User: The target is UPF0102 protein SAMN04489737_1668 from Arcanobacterium.

Target sequence: METLNNRQSLGAWGEETASRYVQSRGWAVLDRNWRSPAGELDIVAYDPARDALVAIEVKTRRCIRYGAPEEAVTGQKIERIRRAFGHWQHIQRRRAARIAIDVIAITARTVDDFRLNHIRNVA

Starting nanobody, numbered sequentially along the chain: QVQLVESGGGLVQAGGSLRLSCAASGFTFSIQYTAWYRQAPGKEREWVAAINSGDGSTRYADSVKGRFTISRDNAKNTVYLQMNSLKPEDTAVYYCNVWADSRGGGPTEYWGQGTQVTVSA

Co-folded model of the target and the binder:
Amino acid sequence: METLNNRQSLGAWGEETASRYVQSRGWAVLDRNWRSPAGELDIVAYDPARDALVAIEVKTRRCIRYGAPEEAVTGQKIERIRRAFGHWQHIQRRRAARIAIDVIAITARTVDDFRLNHIRNVA
Amino acid sequence: QVQLVESGGGLVQAGGSLRLSCAASGFTFSIQYTAWYRQAPGKEREWVAAINSGDGSTRYADSVKGRFTISRDNAKNTVYLQMNSLKPEDTAVYYCNVWADSRGGGPTEYWGQGTQVTVSA
Repeated sequence: METLNNRQSLGAWGEETASRYVQSRGWAVLDRNWRSPAGELDIVAYDPARDALVAIEVKTRRCIRYGAPEEAVTGQKIERIRRAFGHWQHIQRRRAARIAIDVIAITARTVDDFRLNHIRNVA
Repeated sequence: QVQLVESGGGLVQAGGSLRLSCAASGFTFSIQYTAWYRQAPGKEREWVAAINSGDGSTRYADSVKGRFTISRDNAKNTVYLQMNSLKPEDTAVYYCNVWADSRGGGPTEYWGQGTQVTVSA
């Protein structure tokens, strides 16, 4: 059982966990931790059920117990993601019928005891 | 207690077949997805196939399409991976991965211990 001792380790674990989640659902993970002057994207994936390119913002927090209210992603953050995603699509020359932004929120007591909330189509 | 038990691994010659099983027990809440991952020595664990427990839809990694088939037996709560036309590059430890609902409402992840598949040239 690994501890979630620092912010960088927690975030990296959360992104890896979110990546496994979407892969287990049959999504294709196209990019991770993509950076540009327009902003950053945690995960870019293709959801075949929606026929959509999806930018996924991953939020991970540690907790003692479950049940605390989930903090929403701000409209400002969503707009930064949208701009970076447009840039990603241009540079990568990727097309799909739909574009979406999702949030995956992970609340963890330990790496072996966590809960995931996948919020589709936040934008 | 929740358990995932993999079986069916072994040594097989190239071109041969194996059928892996993942038997799930002790789950209080619904299983949403079952997937197979594999990890070859010195490589990262990679996704192989997945099945949606609800509608039965399946997905496959490009490297295994047409050769591997994932299926589920609802009565036995068991997921299978039929592996045909095996190649040496399929050699890996194969892990069962389950995403199931939790007491907190959202899904969480469970892993089996893995079963070794070795494909000789």

All structures and binding outcomes here are computed rather than measured.

How does the Y33K+S102A variant bind compared with the starting sequence?

Reply: It is predicted to bind more weakly. In CDR1, Tyr33 rests against target Ser24 and Arg25. Lysine hydrogen-bonds to the Ser24 backbone but loses Arg25, whose positive charge may repel it. In CDR3, Ser102 only grazes target Arg115, and alanine makes no lasting contact. Binder Ala35, Trp47 and Ala50 also lose their contacts with the target helix. The starting sequence remains the parent.

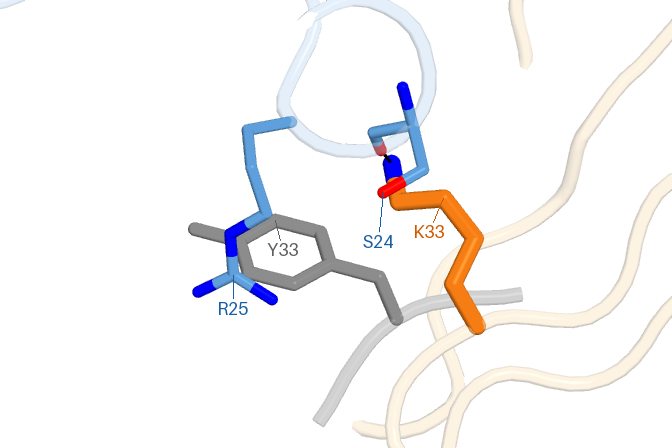
Y33K beside target Ser24 and Arg25, with the old side chain gray, the new one orange and target residues blue. Here and below, any dashes link polar atoms that lie close in one sampled model; only those that persist from model to model count as bonds in the text.

User: What happens to binding with R59M+D101E?

Reply: Predicted binding increases, so this becomes the parent sequence. CDR2's Arg59 touches target Gly26, a contact methionine gives up. In CDR3, Asp101 has no steady partner, but glutamate, one carbon longer, forms a salt bridge with target Arg25. The binder shifts, loosening contacts from its Tyr33, Ala35 and Ala50. The charge pair is a plausible source of the gain, though neither swap appears alone.

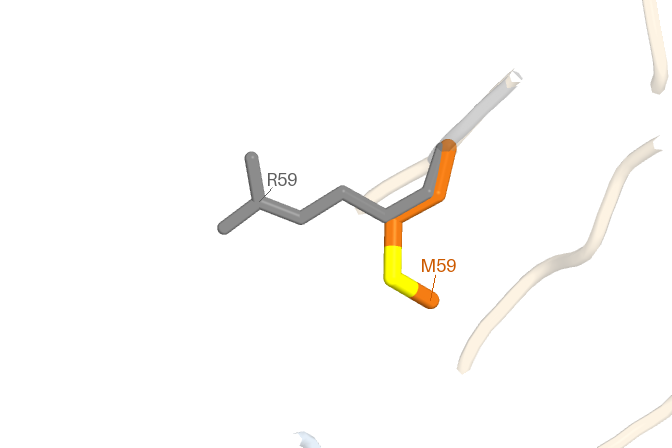
R59M, with the old binder laid onto the new pose and no target residue close enough to draw.

User: Sort E109P into one of three bins: stronger binder, weaker binder or no change.

Reply: Much weaker, by prediction, with no reliable placement on the target. Glu109 in CDR3 lies against target Arg20 and Phe114 and forms a salt bridge with Arg20. Proline removes the charge and constrains the backbone, and either could be damaging.

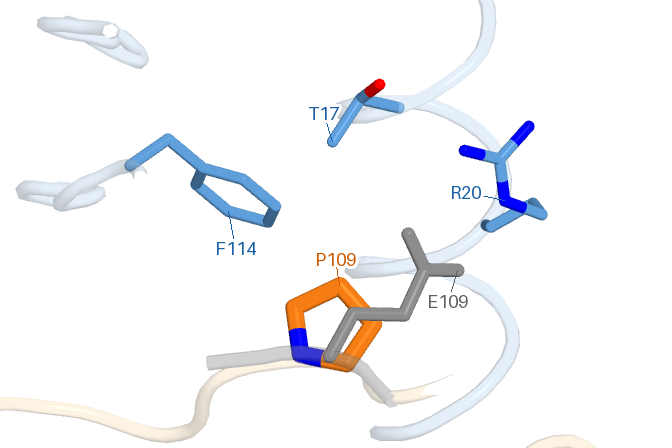
E109P laid onto the earlier design's pose, with target Thr17, Arg20 and Phe114.

User: I need a binder at least as good as the parent sequence. Does Y33N+P107N clear that bar?

Reply: No, it is predicted to fall short. Asn33 trades tyrosine's packing against target Ser24 for a hydrogen bond to its backbone, and touches Arg25. CDR3's Pro107 sits against target Tyr21 and Leu116; asparagine keeps Tyr21 and hydrogen-bonds to the Leu116 backbone. The pose shifts and adds contacts elsewhere, so the contacts don't readily explain the decline. Losing the ring at 33 may contribute.

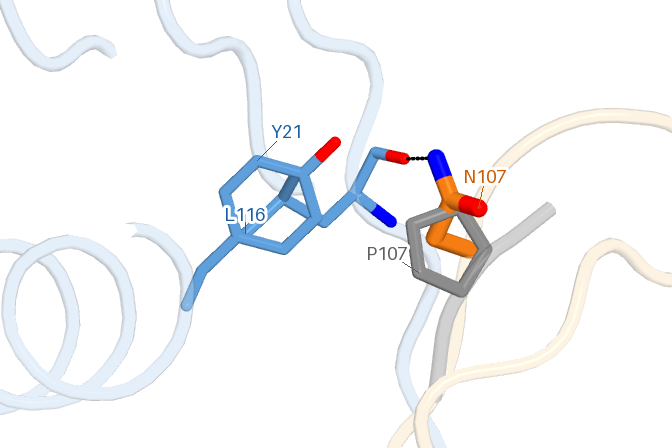
P107N with target Tyr21 and Leu116.

User: Which better describes P107Y+E109P, a stronger binder than the parent or a weaker one?

Reply: A far weaker one in the predictions, which find no convincing pose. The binder gives up both the proline that meets target Tyr21 and Leu116 and the glutamate that pairs with Arg20. E109P does comparable damage alone, so this says little about tyrosine at 107.

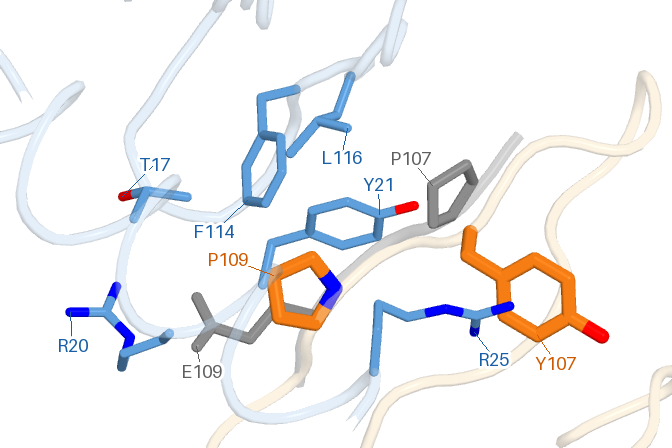
P107Y+E109P laid onto the earlier design's pose, with target Thr17, Arg20, Tyr21, Arg25, Phe114 and Leu116.

User: Is Y33G worth pursuing for binding?

Reply: No, it is expected to bind much worse. The parent's Tyr33 leans on target Ser24, whereas glycine hardly reaches it and the binder adopts a different pose. The ring probably helps seat the nanobody against the helix, and glycine may also make CDR1 more flexible.

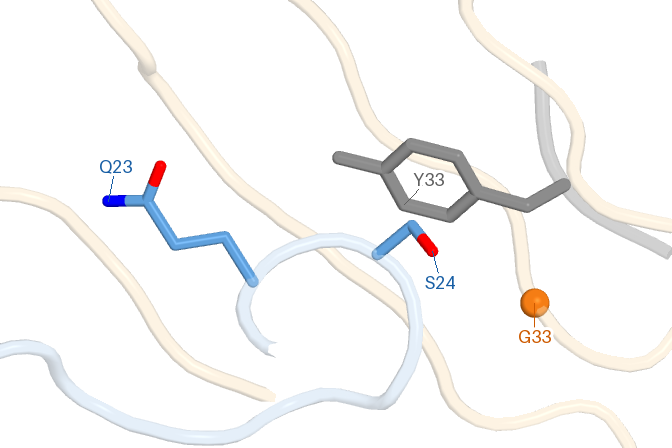
Y33G with target Gln23 and Ser24.

User: Describe how W99Y+E109F binds relative to the parent.

Reply: It is predicted to bind far more weakly, without a dependable pose. CDR3's Trp99 spans target Arg20, Tyr21, Ser24, Phe114 and Leu116, a largely hydrophobic patch that the smaller tyrosine may cover less well. Phenylalanine at 109 cannot keep the salt bridge to Arg20. The two effects can't be separated here.

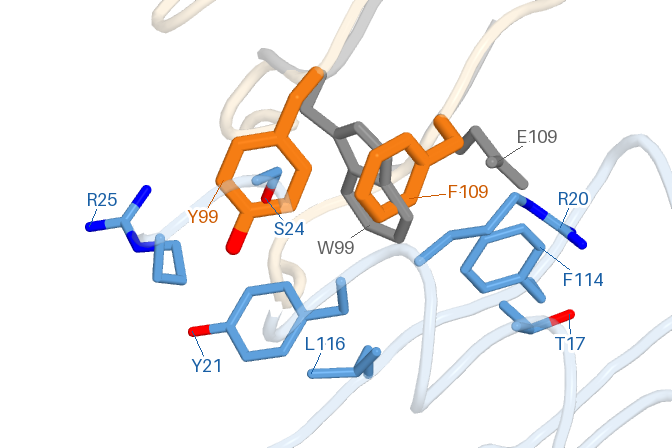
W99Y+E109F laid onto the earlier design's pose, with target Thr17, Arg20, Tyr21, Ser24, Arg25, Phe114 and Leu116.

User: If Y33F is introduced, what happens to binding?

Reply: Computed binding decreases. Phenylalanine keeps tyrosine's contact with target Ser24 and adds Arg25. As the pose shifts, binder Gln32 hydrogen-bonds to Arg25, Tyr37 bonds to the target's Arg20 backbone, and Ala35 meets Ser24. These gains don't account for the result, but only the hydroxyl is removed, so a ring alone seems insufficient at 33.

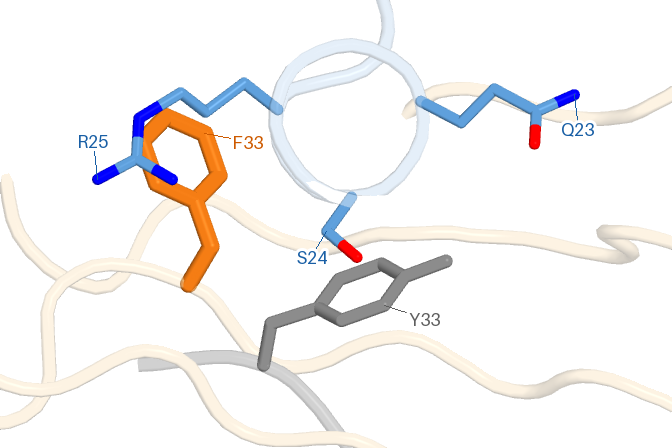
Y33F with target Gln23, Ser24 and Arg25.

User: Where does G105S+E109S belong: stronger, weaker or unchanged?

Reply: Much weaker, as modelled, and no trustworthy pose emerges. CDR3's Gly105 only brushes target Arg115, so it has little contact to lose. Serine at 109 is short and uncharged, and cannot replace glutamate's pairing with target Arg20. That lost bridge is the likelier cause, though G105S may contribute.

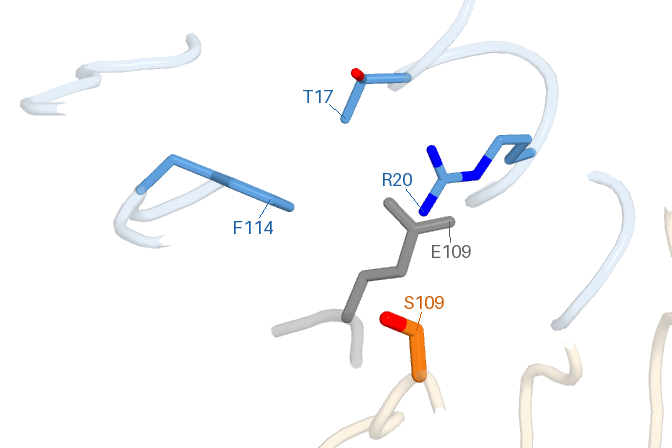
E109S with target Thr17, Arg20 and Phe114.

User: Does P107Q at least match the parent sequence?

Reply: Yes, it is predicted to surpass it, and becomes the new parent. Proline's packing against target Tyr21 and Leu116 gives way to a side-chain hydrogen bond with Arg25 and a backbone-to-backbone bond with Leu116. Unlike proline, glutamine has a backbone NH to offer the target's strand. Asn107 makes that backbone bond too, so glutamine's longer reach to Arg25 may matter, although the asparagine variant also carries Y33N.

The pose shifts as well. Binder Tyr33 moves from target Ser24 to Arg25, Ala35 meets Ser24, Tyr37 bonds to the Arg20 backbone, and Trp99 stops packing against Arg20 and Ser24.

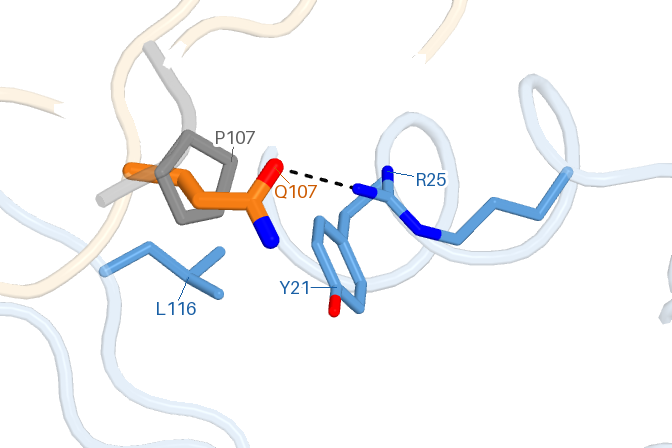
P107Q with target Tyr21, Arg25 and Leu116.

User: Is G106R a stronger or a weaker binder than this parent?

Reply: A weaker one, by prediction. Gly106 in CDR3 scarcely meets target Leu116, while arginine forms a salt bridge with Glu70 and lies along Arg115, Leu116 and Asn117. Binder Gln107 also gains target Tyr21. However, binder Arg103 loses its backbone hydrogen bond to Arg115, and Thr108 loses both its bond and its packing with Phe114. The new side chain seems to cost the loop its fit along the strand.

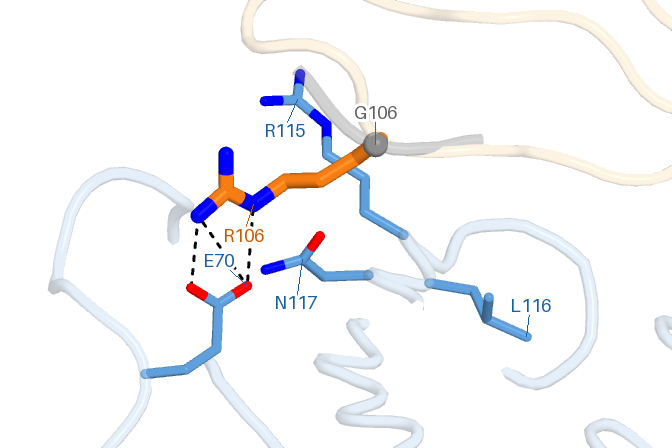
G106R with target Glu70, Arg115, Leu116 and Asn117.

User: Is M59R+G105L worth taking further for binding?

Reply: Yes, it is predicted to bind better, and it takes over as the parent sequence. Met59 touches target Gly26 and Pro48; the restored arginine keeps only Pro48. Leu105 settles against target Arg115, which glycine just skims, probably using the nonpolar stem of that side chain.

Binder Ser102 gains a hydrogen bond to Arg115, and Trp47 gains one to the target's Ser24 backbone. In exchange, binder Arg103 loses its bond to Arg115, Thr108 loses its packing with Phe114, and framework Arg45 comes near the like-charged target Arg20. Neither swap can be credited alone.

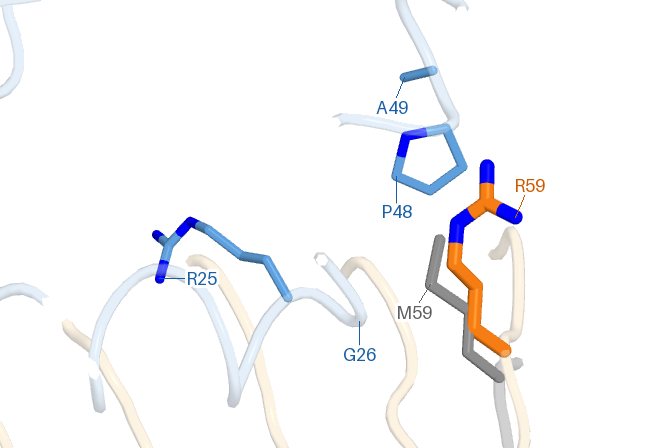
M59R with target Arg25, Gly26, Pro48 and Ala49.

User: How does A50F+L105A compare with that parent?

Reply: It is expected to bind much more weakly. CDR2's Ala50 hardly contacts target Ser24. Phenylalanine reaches Ser24, Arg25 and Gly26, but binder Trp47 loses its hydrogen bond and packing with Ser24, suggesting that the ring crowds it out. Ala105 merely grazes target Arg115 and Asn117, giving up leucine's packing. Either swap could be responsible, and moving binder Arg45 away from target Arg20 doesn't compensate.

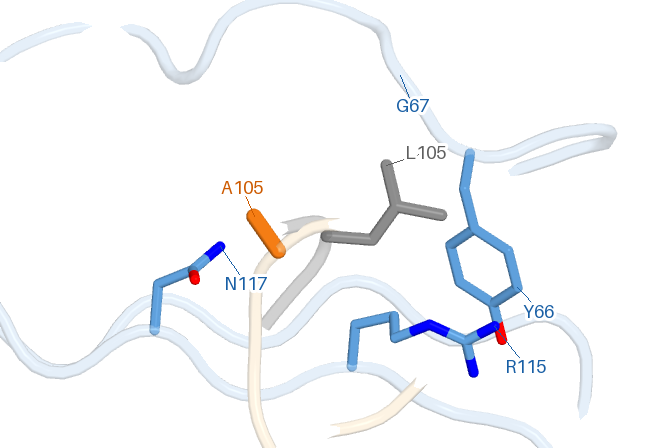
L105A with target Tyr66, Gly67, Arg115 and Asn117.

User: What does introducing N97F+S102R do to binding?

Reply: Predicted binding drops sharply, leaving no credible pose. Asn97, at the base of CDR3, hydrogen-bonds to target Ser24, which phenylalanine's side chain cannot do. Ser102 touches and hydrogen-bonds to target Arg115, where arginine would bring both bulk and a like charge. Either change could disrupt the fit.

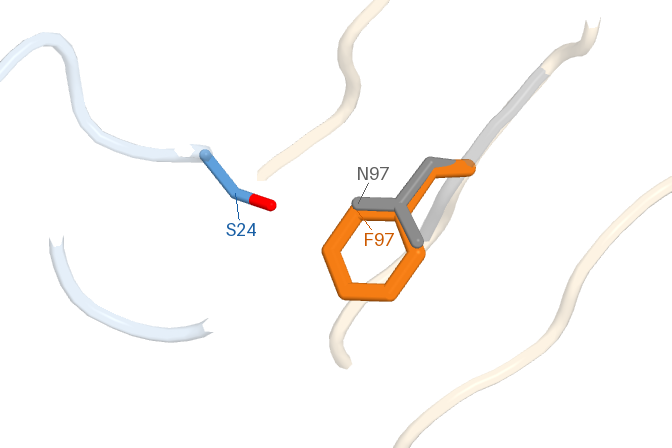
N97F laid onto the earlier design's pose, with target Ser24.

User: Stronger binder, weaker binder or no change for R59Y+E109Y?

Reply: A far weaker binder in the predictions, with its placement uncertain. Tyrosine replaces both the arginine resting against target Pro48 and the glutamate paired with target Arg20. Position 59 accommodates methionine, whereas every variant lacking Glu109 fares badly, so suspicion falls mainly on 109.

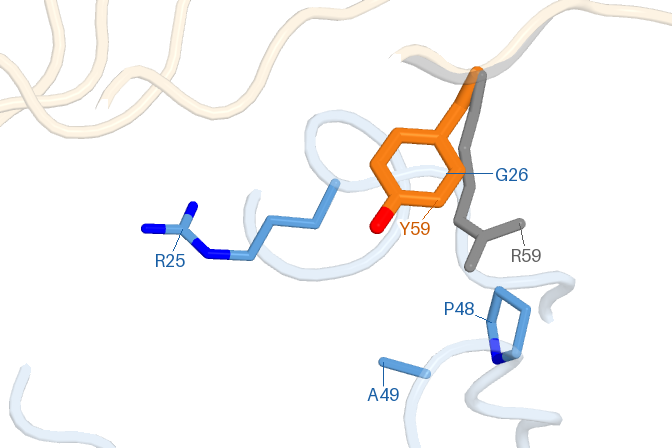
R59Y laid onto the earlier design's pose, with target Arg25, Gly26, Pro48 and Ala49.

User: Is S102F at least as good as the parent sequence?

Reply: No, it is predicted to fall far short, and no well-defined pose remains. Phenylalanine removes serine's hydrogen bond to target Arg115 and puts a large ring in its place. With only one swap involved, this suggests that 102 needs to be small, polar or both in this parent.

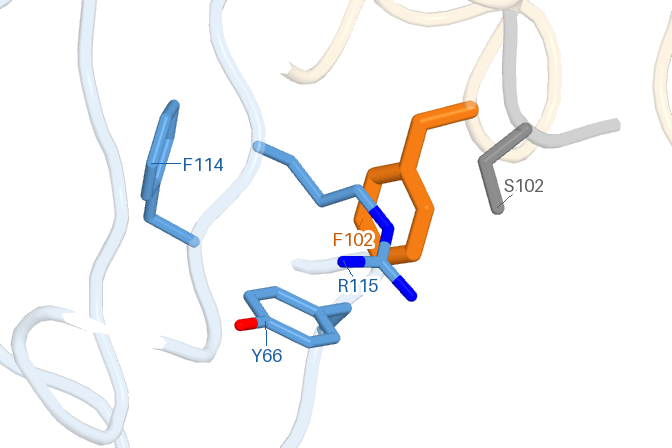
S102F laid onto the earlier design's pose, with target Tyr66, Phe114 and Arg115.

User: Which design is best overall, and what does this target want from a binder?

Reply: The best is the M59R+G105L variant, which differs from the start by D101E+G105L+P107Q. It is predicted to bind far better than the starting nanobody, with a confidently modelled interface.

Its sequence: QVQLVESGGGLVQAGGSLRLSCAASGFTFSIQYTAWYRQAPGKEREWVAAINSGDGSTRYADSVKGRFTISRDNAKNTVYLQMNSLKPEDTAVYYCNVWAESRGLGQTEYWGQGTQVTVSA

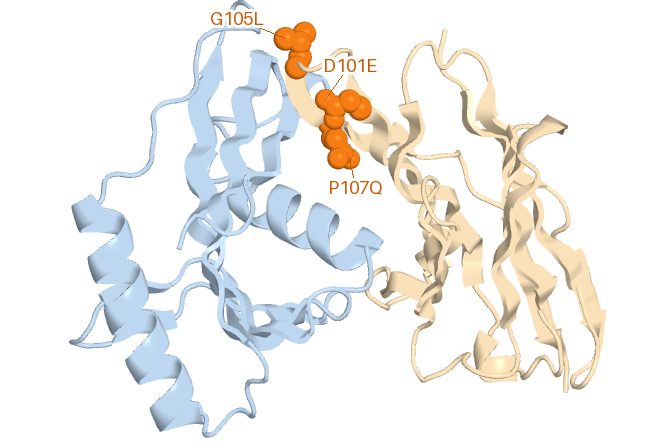
The final complex, with the target pale blue, the binder pale orange and side chains that differ from the start as orange spheres.

The predictions favor a binder that holds both the target's helix from Arg20 to Arg25 and its strand from Phe114 to Leu116. On the binder, they favor acidic Glu109 opposite Arg20 and a large aromatic, Trp99, across Tyr21, Phe114 and Leu116. Tyr33 suits Arg25, while Tyr37, Trp47 and Asn97 supply hydrogen bonds around Ser24.

Along the strand, they favor small, polar Ser102 and nonpolar Leu105 at Arg115, Thr108 bonding to the Phe114 backbone, and Gln107 linking the Leu116 backbone with Arg25. Binder Glu101 is retained, but its early salt bridge is absent from the final interface. Support for the choices at 97, 99, 101 and 105 comes from paired swaps and is less certain.

The predictions argue against replacing binder Glu109 or Tyr33, and against bulk at 102, arginine at 106 and possibly a ring at 50. Added contacts seem to help little when they displace the hydrogen bonds holding the binder to the target's backbone.